# A minibinder against Kordiimonas RidA, step by step

The target was RidA from Kordiimonas, an enamine deaminase of the YjgF/YER057c/UK114 family that clears reactive enamine intermediates.

Target sequence: MKQVLKTMCLAGLVAGVPGAAMAESARDRADVIVPERWKNTYENWHFAPAVKIDGRIYLSGAVATPIDGDAVAGYHRVWQRIEEILRASGASLDDIVEMTTFHTDLQAQLPDFMAVKDDYIRAPYPAWTAIGITELATPAGIAEVKVVAHVSDVVPAQ

Starting binder, 65 residues: SNMTPAEIRAEMAKLQVKMDKYAKEFNDAFEGPDGKQKLTKAEALEAWAKWFVLNRKHRALKAQL

This is the structural model for those sequences.
């Protein structure tokens, strides 16, 4: 809890060039990554599987749902979906630098989640935050995995 | 009348069957290219809302155990 003075944005104090030349927004410069599997999501639910800018790739959270009651199978699918999105972004799982995971029953679920994660995430390990939460927006979701990846844009040899 | 623990669990199981149906209906809206989309967005949101109504009932029953 904080009495937070709403920070007034003073970004407009830059002495501007006349004509209000529009600075291109971050998302206007970014590459919005929408693999075929997610086209309906992007067009109708209005969020991107990933946004890539300046070699940084921000993924939407991927939600694990049990497959035929099997949570472990649900966790494997989540990592496979993340990998699919990263590959479409020109990256791999090795490029993940940070992950945040949200679990609906953390104490009961984390051991299996960690065991599956270790099949996909190898040393050197990314930053990781894991927390328990009451529920996810996705029905029957048991975990949500939010990752950020970085790739170096290779400057073409000239 | 008050439900026994066994009756509570039986009712929770019936809710779970319906919840699984609605969860699948909603989640299929995100599957695949052309994905075999079986519902419109409006129908998916209706399944979403029904799932959460049932989930509240399921959680209330579970709290009695």
């Amino acid at each position: 809890m904080k009495q937070v003075l709403k920070t007034m944005c003073l970004a407009g104090l830059v002495a501007g060039v006349p004509g209000a030349a529009m600075a291109e927004s971050a998302r206007d410069r970014a590459d919005v990554i929408v693999p075929e599997r997610w086209k309906n999501t992007y067009e109708n639910w209005h969020f991107a599987p990933a946004v890539k800018i300046d070699g940084r790739i921000y993924l939407s959270g991927a939600v694990a749902t049990p497959i035929d009651g099997d949570a472990v199978a649900g966790y494997h699918r989540v990592w496979q979906r993340i990998e699919e999105i990263l590959r479409a972004s020109g990256a791999s799982l090795d490029d993940i630098v940070e992950m945040t995971t949200f679990h609906t029953d953390l104490q009961a679920q984390l051991p299996d989640f960690m065991a599956v994660k270790d099949d996909y995430i190898r040393a050197p390990y990314p930053a990781w935050t894991a927390i328990g939460i009451t529920e996810l927006a996705t029905p029957a979701g048991i975990a949500e995995v939010k990752v950020v990846a970085h790739v170096s844009d290779v400057v073409p040899a000239q | 009348s008050n439900m026994t623990p066994a009756e509570i669990r039986a009712e929770m199981a019936k809710l779970q069957v319906k919840m699984d149906k609605y969860a699948k209906e909603f989640n299929d809206a995100f599957e695949g290219p052309d994905g075999k989309q079986k519902l419109t967005k409006a129908e998916a949101l209706e399944a979403w809302a029904k799932w959460f109504v049932l989930n509240r009932k399921h959680r209330a029953l579970k709290a009695q155990l």

The site had two main parts: a helical stretch carrying target N40, T41, N44 and W45, with F47 just beyond, and a loop running from target T134 through P139 to A140. The binder met them with two helices and their connecting loop.

All structures described here, and all gains, losses and ties, were computed rather than measured. Each step began from the baseline, the best design up to that point.

## 1. F30M

F30M rendered the binder more potent in predicted binding and was carried forward. On helix 1, methionine lay against target T41, W45 and F47, as phenylalanine had, and added a backbone hydrogen bond to T41. A flexible hydrophobic side chain may have let the helix settle more comfortably.

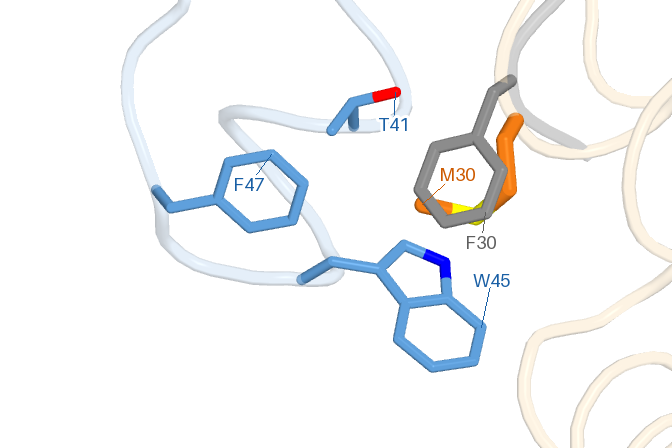
F30M beside target T41, W45 and F47, with the old side chain gray, the new one orange and target residues blue. Throughout, dashed lines are the polar contacts of just the one model drawn; some don't hold up in repeat predictions, and the text doesn't count them.

## 2. N27I and R59Y

Introduced into the baseline, N27I and R59Y produced a loss in predicted binding. On helix 1, binder position 27 traded a hydrogen bond to the target P139 backbone for packing against T65 and T138. On helix 2, tyrosine only grazed target T134, where arginine had formed a salt bridge with E135. Binder F52 also left target A137. Losing the charge pair plausibly hurt, though neither replacement was tested alone.

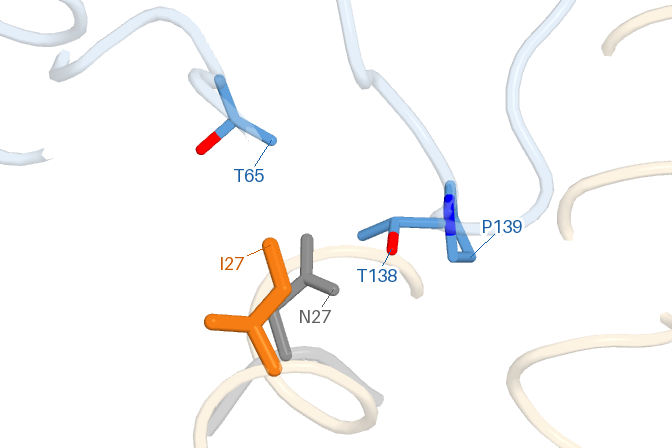
N27I with target T65, T138 and P139.

## 3. K41R and W51M

With K41R and W51M in place, the binder was predicted to fall far below the baseline. Both sat on helix 2, where K41 had bonded to the target N44 backbone and leaned on W45, while binder W51 had covered target P139 and A140. The variant could not be placed reliably, so its contacts offered no explanation.

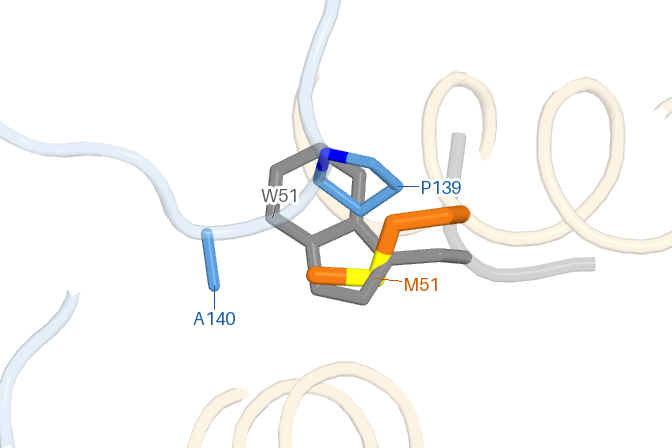
W51M with target P139 and A140.

## 4. K41L and R59H

For modelled binding, K41L with R59H was detrimental. Leucine packed against target N44 and W45 but could not supply lysine's hydrogen bond, and the shorter, mostly neutral histidine lost the salt bridge to target E135. Binder A29 and A44 also lost their respective contacts with target N40 and W45. Either missing polar link could have contributed.

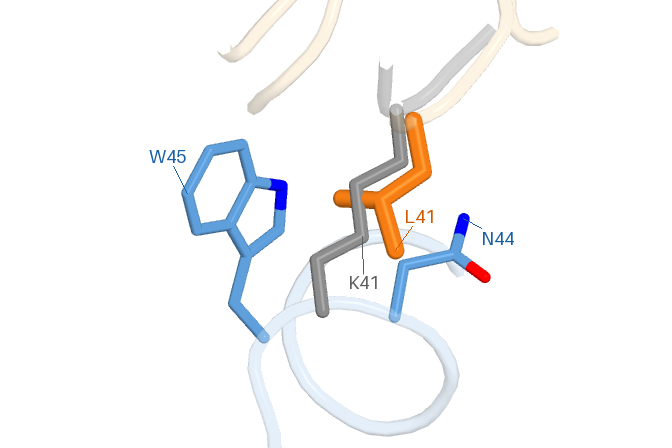
K41L next to target N44 and W45.

## 5. W48L and F52W

W48L with F52W was flagged for a predicted loss of affinity. On helix 2, leucine still touched target P139 but lacked the indole NH that could bond to the A137 backbone. Binder F52 had rested on target E135, A137 and P139, whereas tryptophan merely brushed A137. Binder W51 lost target A140 too, suggesting a poorer fit along the whole loop.

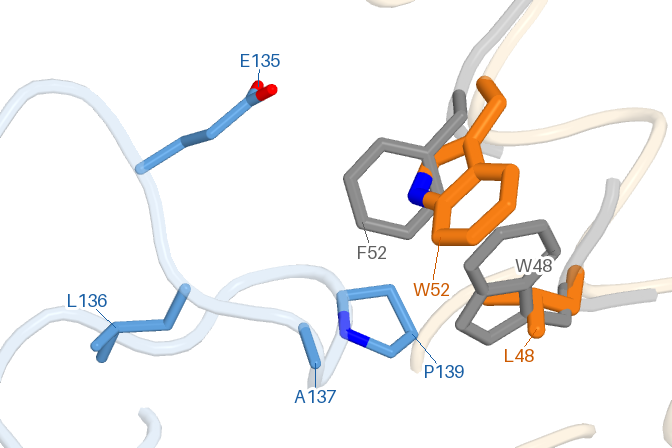
W48L and F52W with target E135, L136, A137 and P139.

## 6. A44W

A44W made the binder less potent in the prediction. The helix 2 alanine had touched target W45, and tryptophan reached N44 as well. However, binder K41 came away from target W45, and a backbone hydrogen bond to target N40 passed from binder A29 to G35. The bulky ring probably won its contacts at its neighbours' expense.

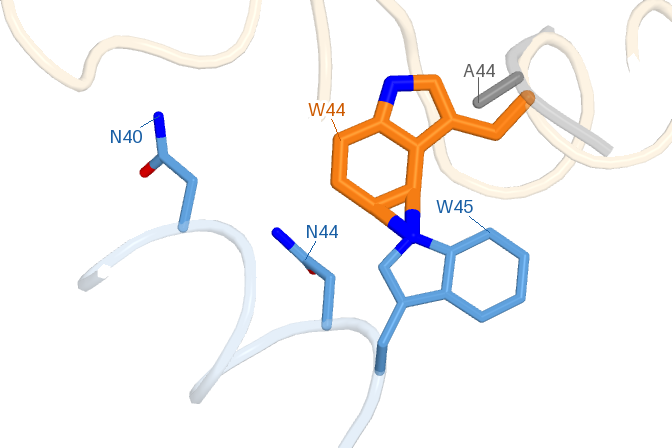
A44W near target N40, N44 and W45.

## 7. A23Y

Added to the baseline, A23Y produced a large loss in computed binding. This helix 1 alanine had sat directly against target P139, and with tyrosine no convincing bound arrangement emerged. The likeliest reading was that a space suited to a methyl group could not take a ring.

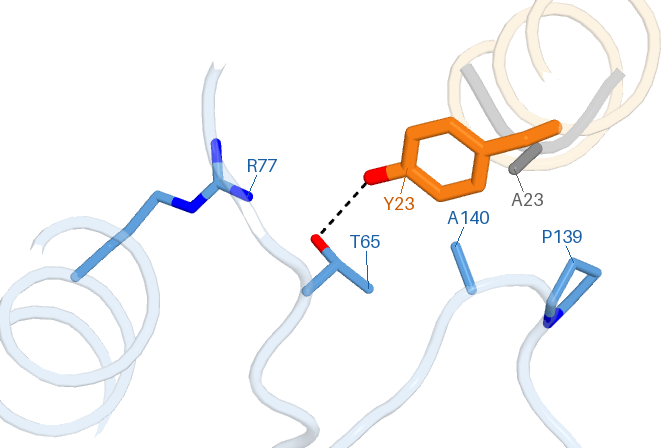
A23Y with target T65, R77, P139 and A140.

## 8. F26Y and N27G

Carrying F26Y and N27G, the modelled binder underperformed the baseline by a wide margin. On helix 1, F26 had spanned target W45 and P139, and binder N27 had bonded to that proline's backbone. The new complex was too uncertain to interpret. A buried hydroxyl or a helix loosened by glycine could each have been responsible.

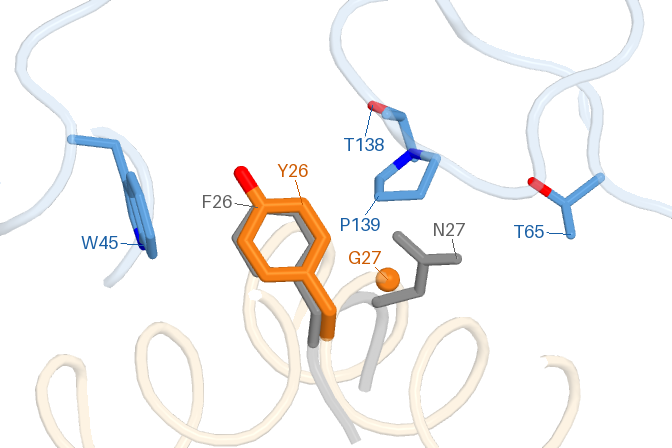
F26Y and N27G with target W45, T65, T138 and P139.

## 9. K41L and W48I

K41L with W48I was strongly detrimental to predicted binding. No dependable pose was obtained, but neither aliphatic side chain could have kept the original hydrogen bonds to the backbone at target N44 and A137. The pair containing K41L in step 4 had cost less, which cast suspicion on W48I or on this combination.

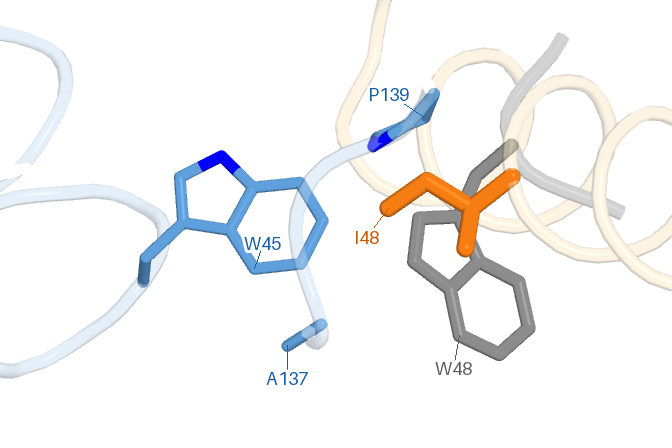
W48I beside target W45, A137 and P139.

## 10. D34G and F52Y

D34G with F52Y registered as a computed drop in affinity. In the binder's loop, D34 had only skimmed target E36, and glycine held no lasting contact. Tyrosine gave up phenylalanine's packing against target E135, A137 and P139. Its hydroxyl may have been hard to accommodate, although a more mobile loop could also have mattered.

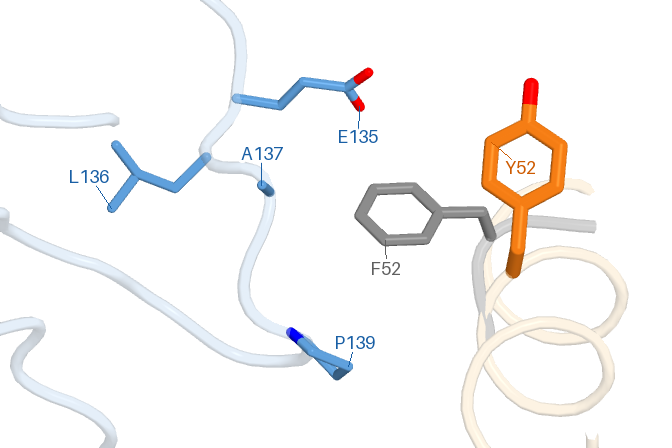
F52Y with target E135, L136, A137 and P139.

## 11. K41F and W48I

K41F and W48I rendered the binder far less potent in the model. Phenylalanine lay against target N44 and W45, and isoleucine against target W45 and P139, but both hydrogen bonds to the target backbone were gone. On helix 1, N27 and A29 lost their hydrogen bonds and M30 left target F47. Hydrophobic contact apparently could not substitute for the polar links.

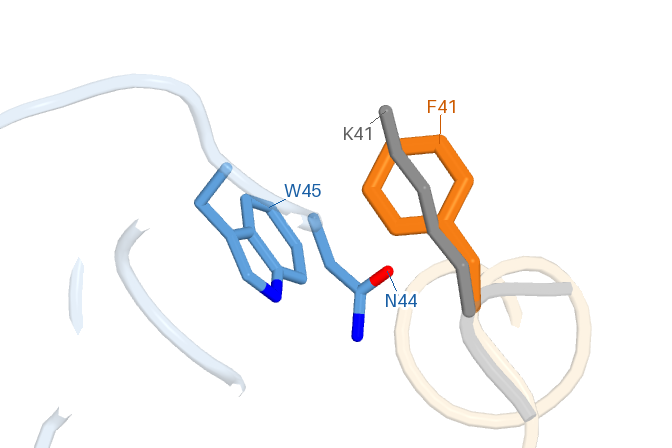
K41F alongside target N44 and W45.

## 12. N27T and K41S

Placed in the baseline, N27T and K41S lowered predicted binding. Threonine lost the bond to target P139 and found no steady partner. Serine hydrogen-bonded to target N44 but no longer touched W45, while binder A29 and A44 lost their holds on target N40 and W45. Lysine's length may therefore have mattered alongside its polar tip.

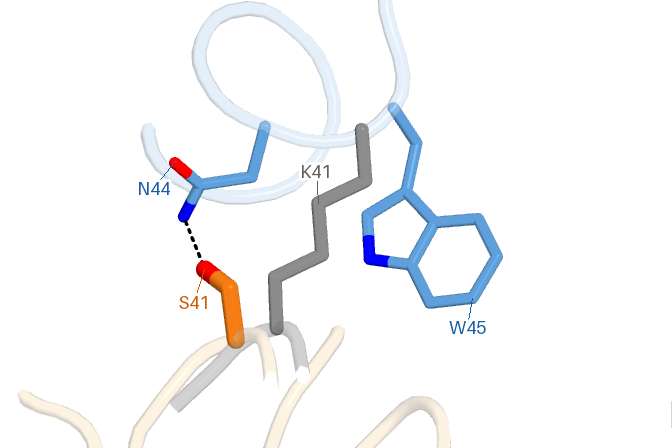
K41S with target N44 and W45.

## 13. A29H and W51Y

With A29H and W51Y in place, the binder was predicted to outbind the baseline, and both were kept. Near the end of helix 1, histidine retained the backbone bond to target N40, added hydrogen bonds to N40 and W45, and packed against that tryptophan. Tyrosine stayed on target P139 and exchanged packing against A140 for a bond to its backbone. Binder A44 left target W45. Both rings combined packing with hydrogen bonding, so either could have supplied the gain.

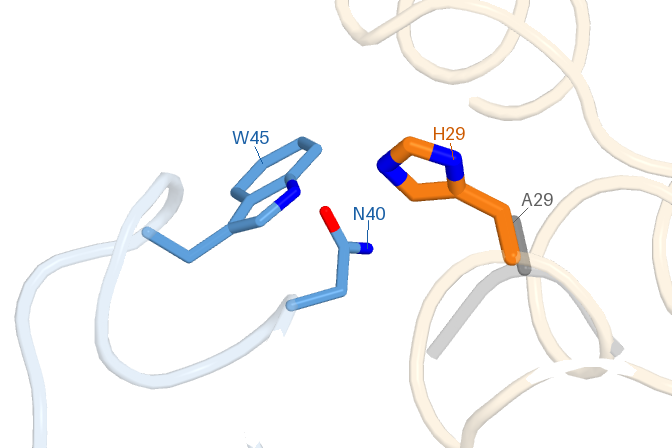
A29H beside target N40 and W45.

## 14. N27L and Y51W

For predicted binding, N27L with Y51W was roughly neutral, and the baseline stood. Leucine touched target T65 instead of bonding to P139, while tryptophan resumed its packing against target P139 and A140. The two lost hydrogen bonds seemed replaceable by packing, though opposing effects might have cancelled.

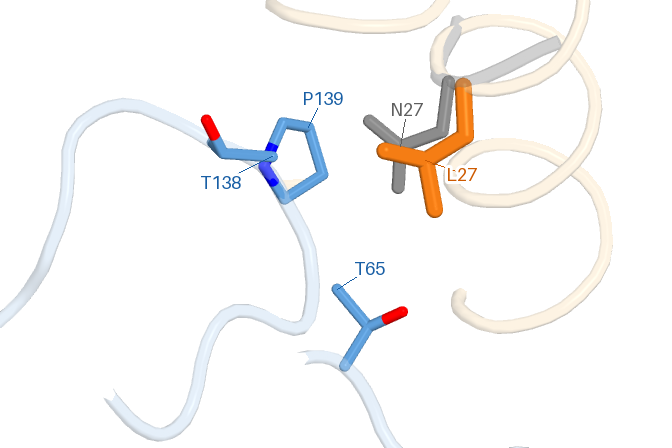
N27L near target T65, T138 and P139.

## 15. Y51I and F52T

Y51I with F52T was flagged for a large predicted loss of affinity. Together the two rings had engaged target A137, P139 and A140, and without them the binder had no well-defined position. Smaller, beta-branched residues probably covered the loop poorly and may also have weakened helix 2.

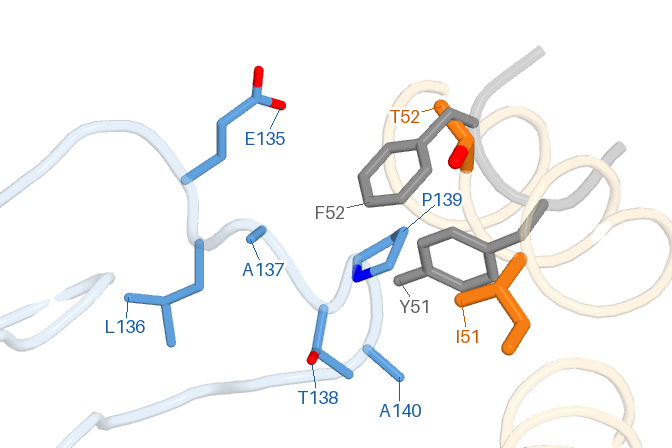
Y51I and F52T with target residues E135 through A140.

## 16. L45M

L45M left the binder's predicted potency about the same and was not retained. On helix 2, methionine rested against target W45 just as leucine had, consistent with an exchange between similarly sized hydrophobic residues.

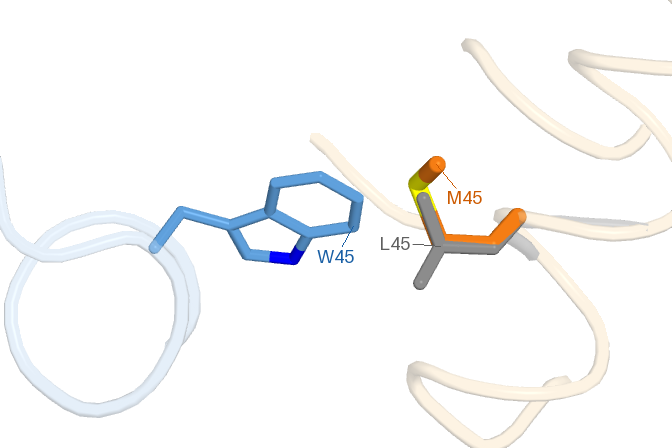
Binder L45M next to target W45.

## 17. D34I and L45W

Introduced into the baseline, D34I and L45W produced a gain in predicted binding and were carried forward. Binder D34 had lacked a stable partner, whereas isoleucine packed against target K39 and E43, presumably along their aliphatic portions. The binder's new W45 kept leucine's contact with target W45.

Binder G32 gained a backbone-to-backbone bond with target N40, and binder P33 and F52 picked up target E36 and E135, respectively, while binder H29 lost a hydrogen bond to N40. Most new contacts involved the binder's loop, but the two replacements' contributions could not be separated.

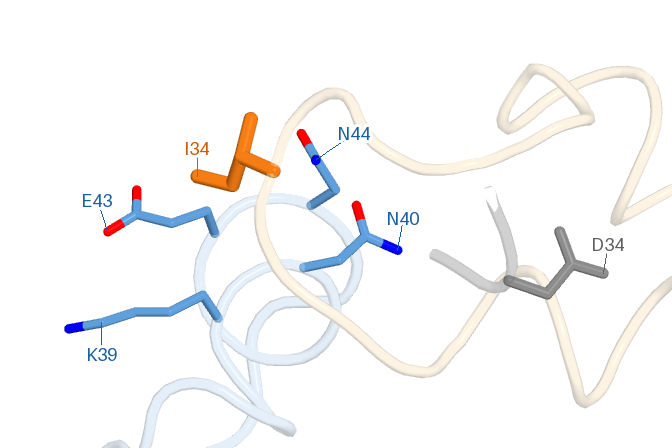
D34I with target K39, N40, E43 and N44, the old binder overlaid on the new pose.

## 18. F26L

With F26L in place, the binder fell far short of the baseline in computed binding. Leucine kept target P139 but no longer reached target W45, and renewed contact between binder A44 and that tryptophan did not compensate. The phenyl ring's value seemed to lie in bridging both parts of the site.

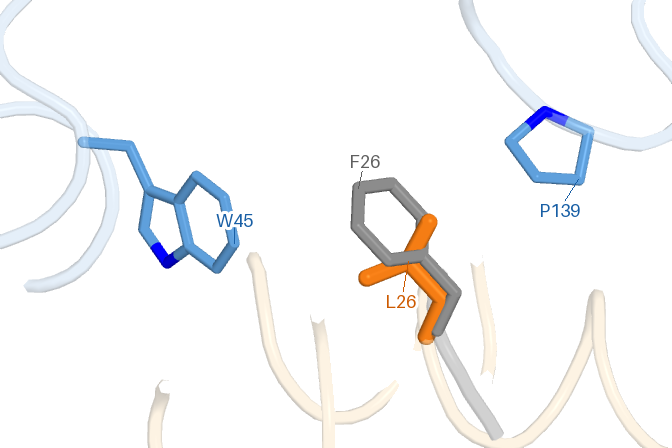
F26L with target W45 and P139.

## The resulting design

The best design came from step 17. It carried A29H, F30M, D34I, L45W and W51Y, ranked far above the start in predicted binding, and had a confidently modelled interface.

Final sequence: SNMTPAEIRAEMAKLQVKMDKYAKEFNDHMEGPIGKQKLTKAEAWEAWAKYFVLNRKHRALKAQL

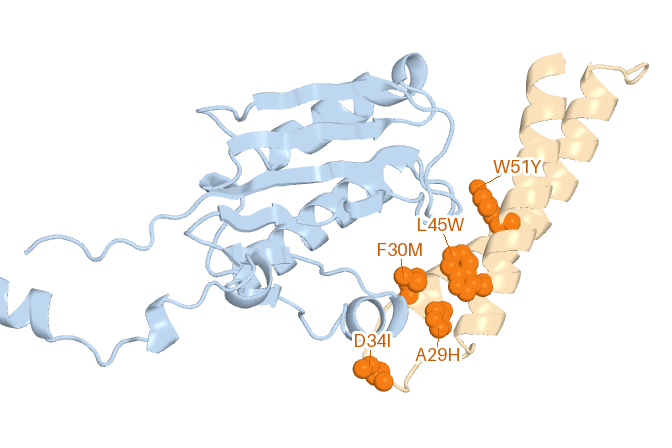
The whole final complex, with the target pale blue, the binder pale orange and side chains that differ from the start as orange spheres.

## What this target wants from a binder

The predictions favored a binder that held target W45 and P139 together. Single replacements gave the clearest evidence: phenylalanine at binder position 26 to span both, and alanine rather than a large ring at 23 and 44.

Paired replacements, less decisive individually, supported aromatics along the target loop: binder W48 bonding to the target A137 backbone, tyrosine or tryptophan at 51, and phenylalanine at 52. They also favored keeping binder K41 against target N44 and W45, and binder R59 paired with target E135.

Along the target helix, the preferred binder had methionine at 30, histidine at 29, isoleucine at 34 and a hydrophobic residue at 45, where several sizes fitted. The changes to avoid, on these predictions, were crowding the alanines, shrinking the central aromatics, and giving up the hydrogen bonds of binder K41 and W48 for hydrophobic contact alone.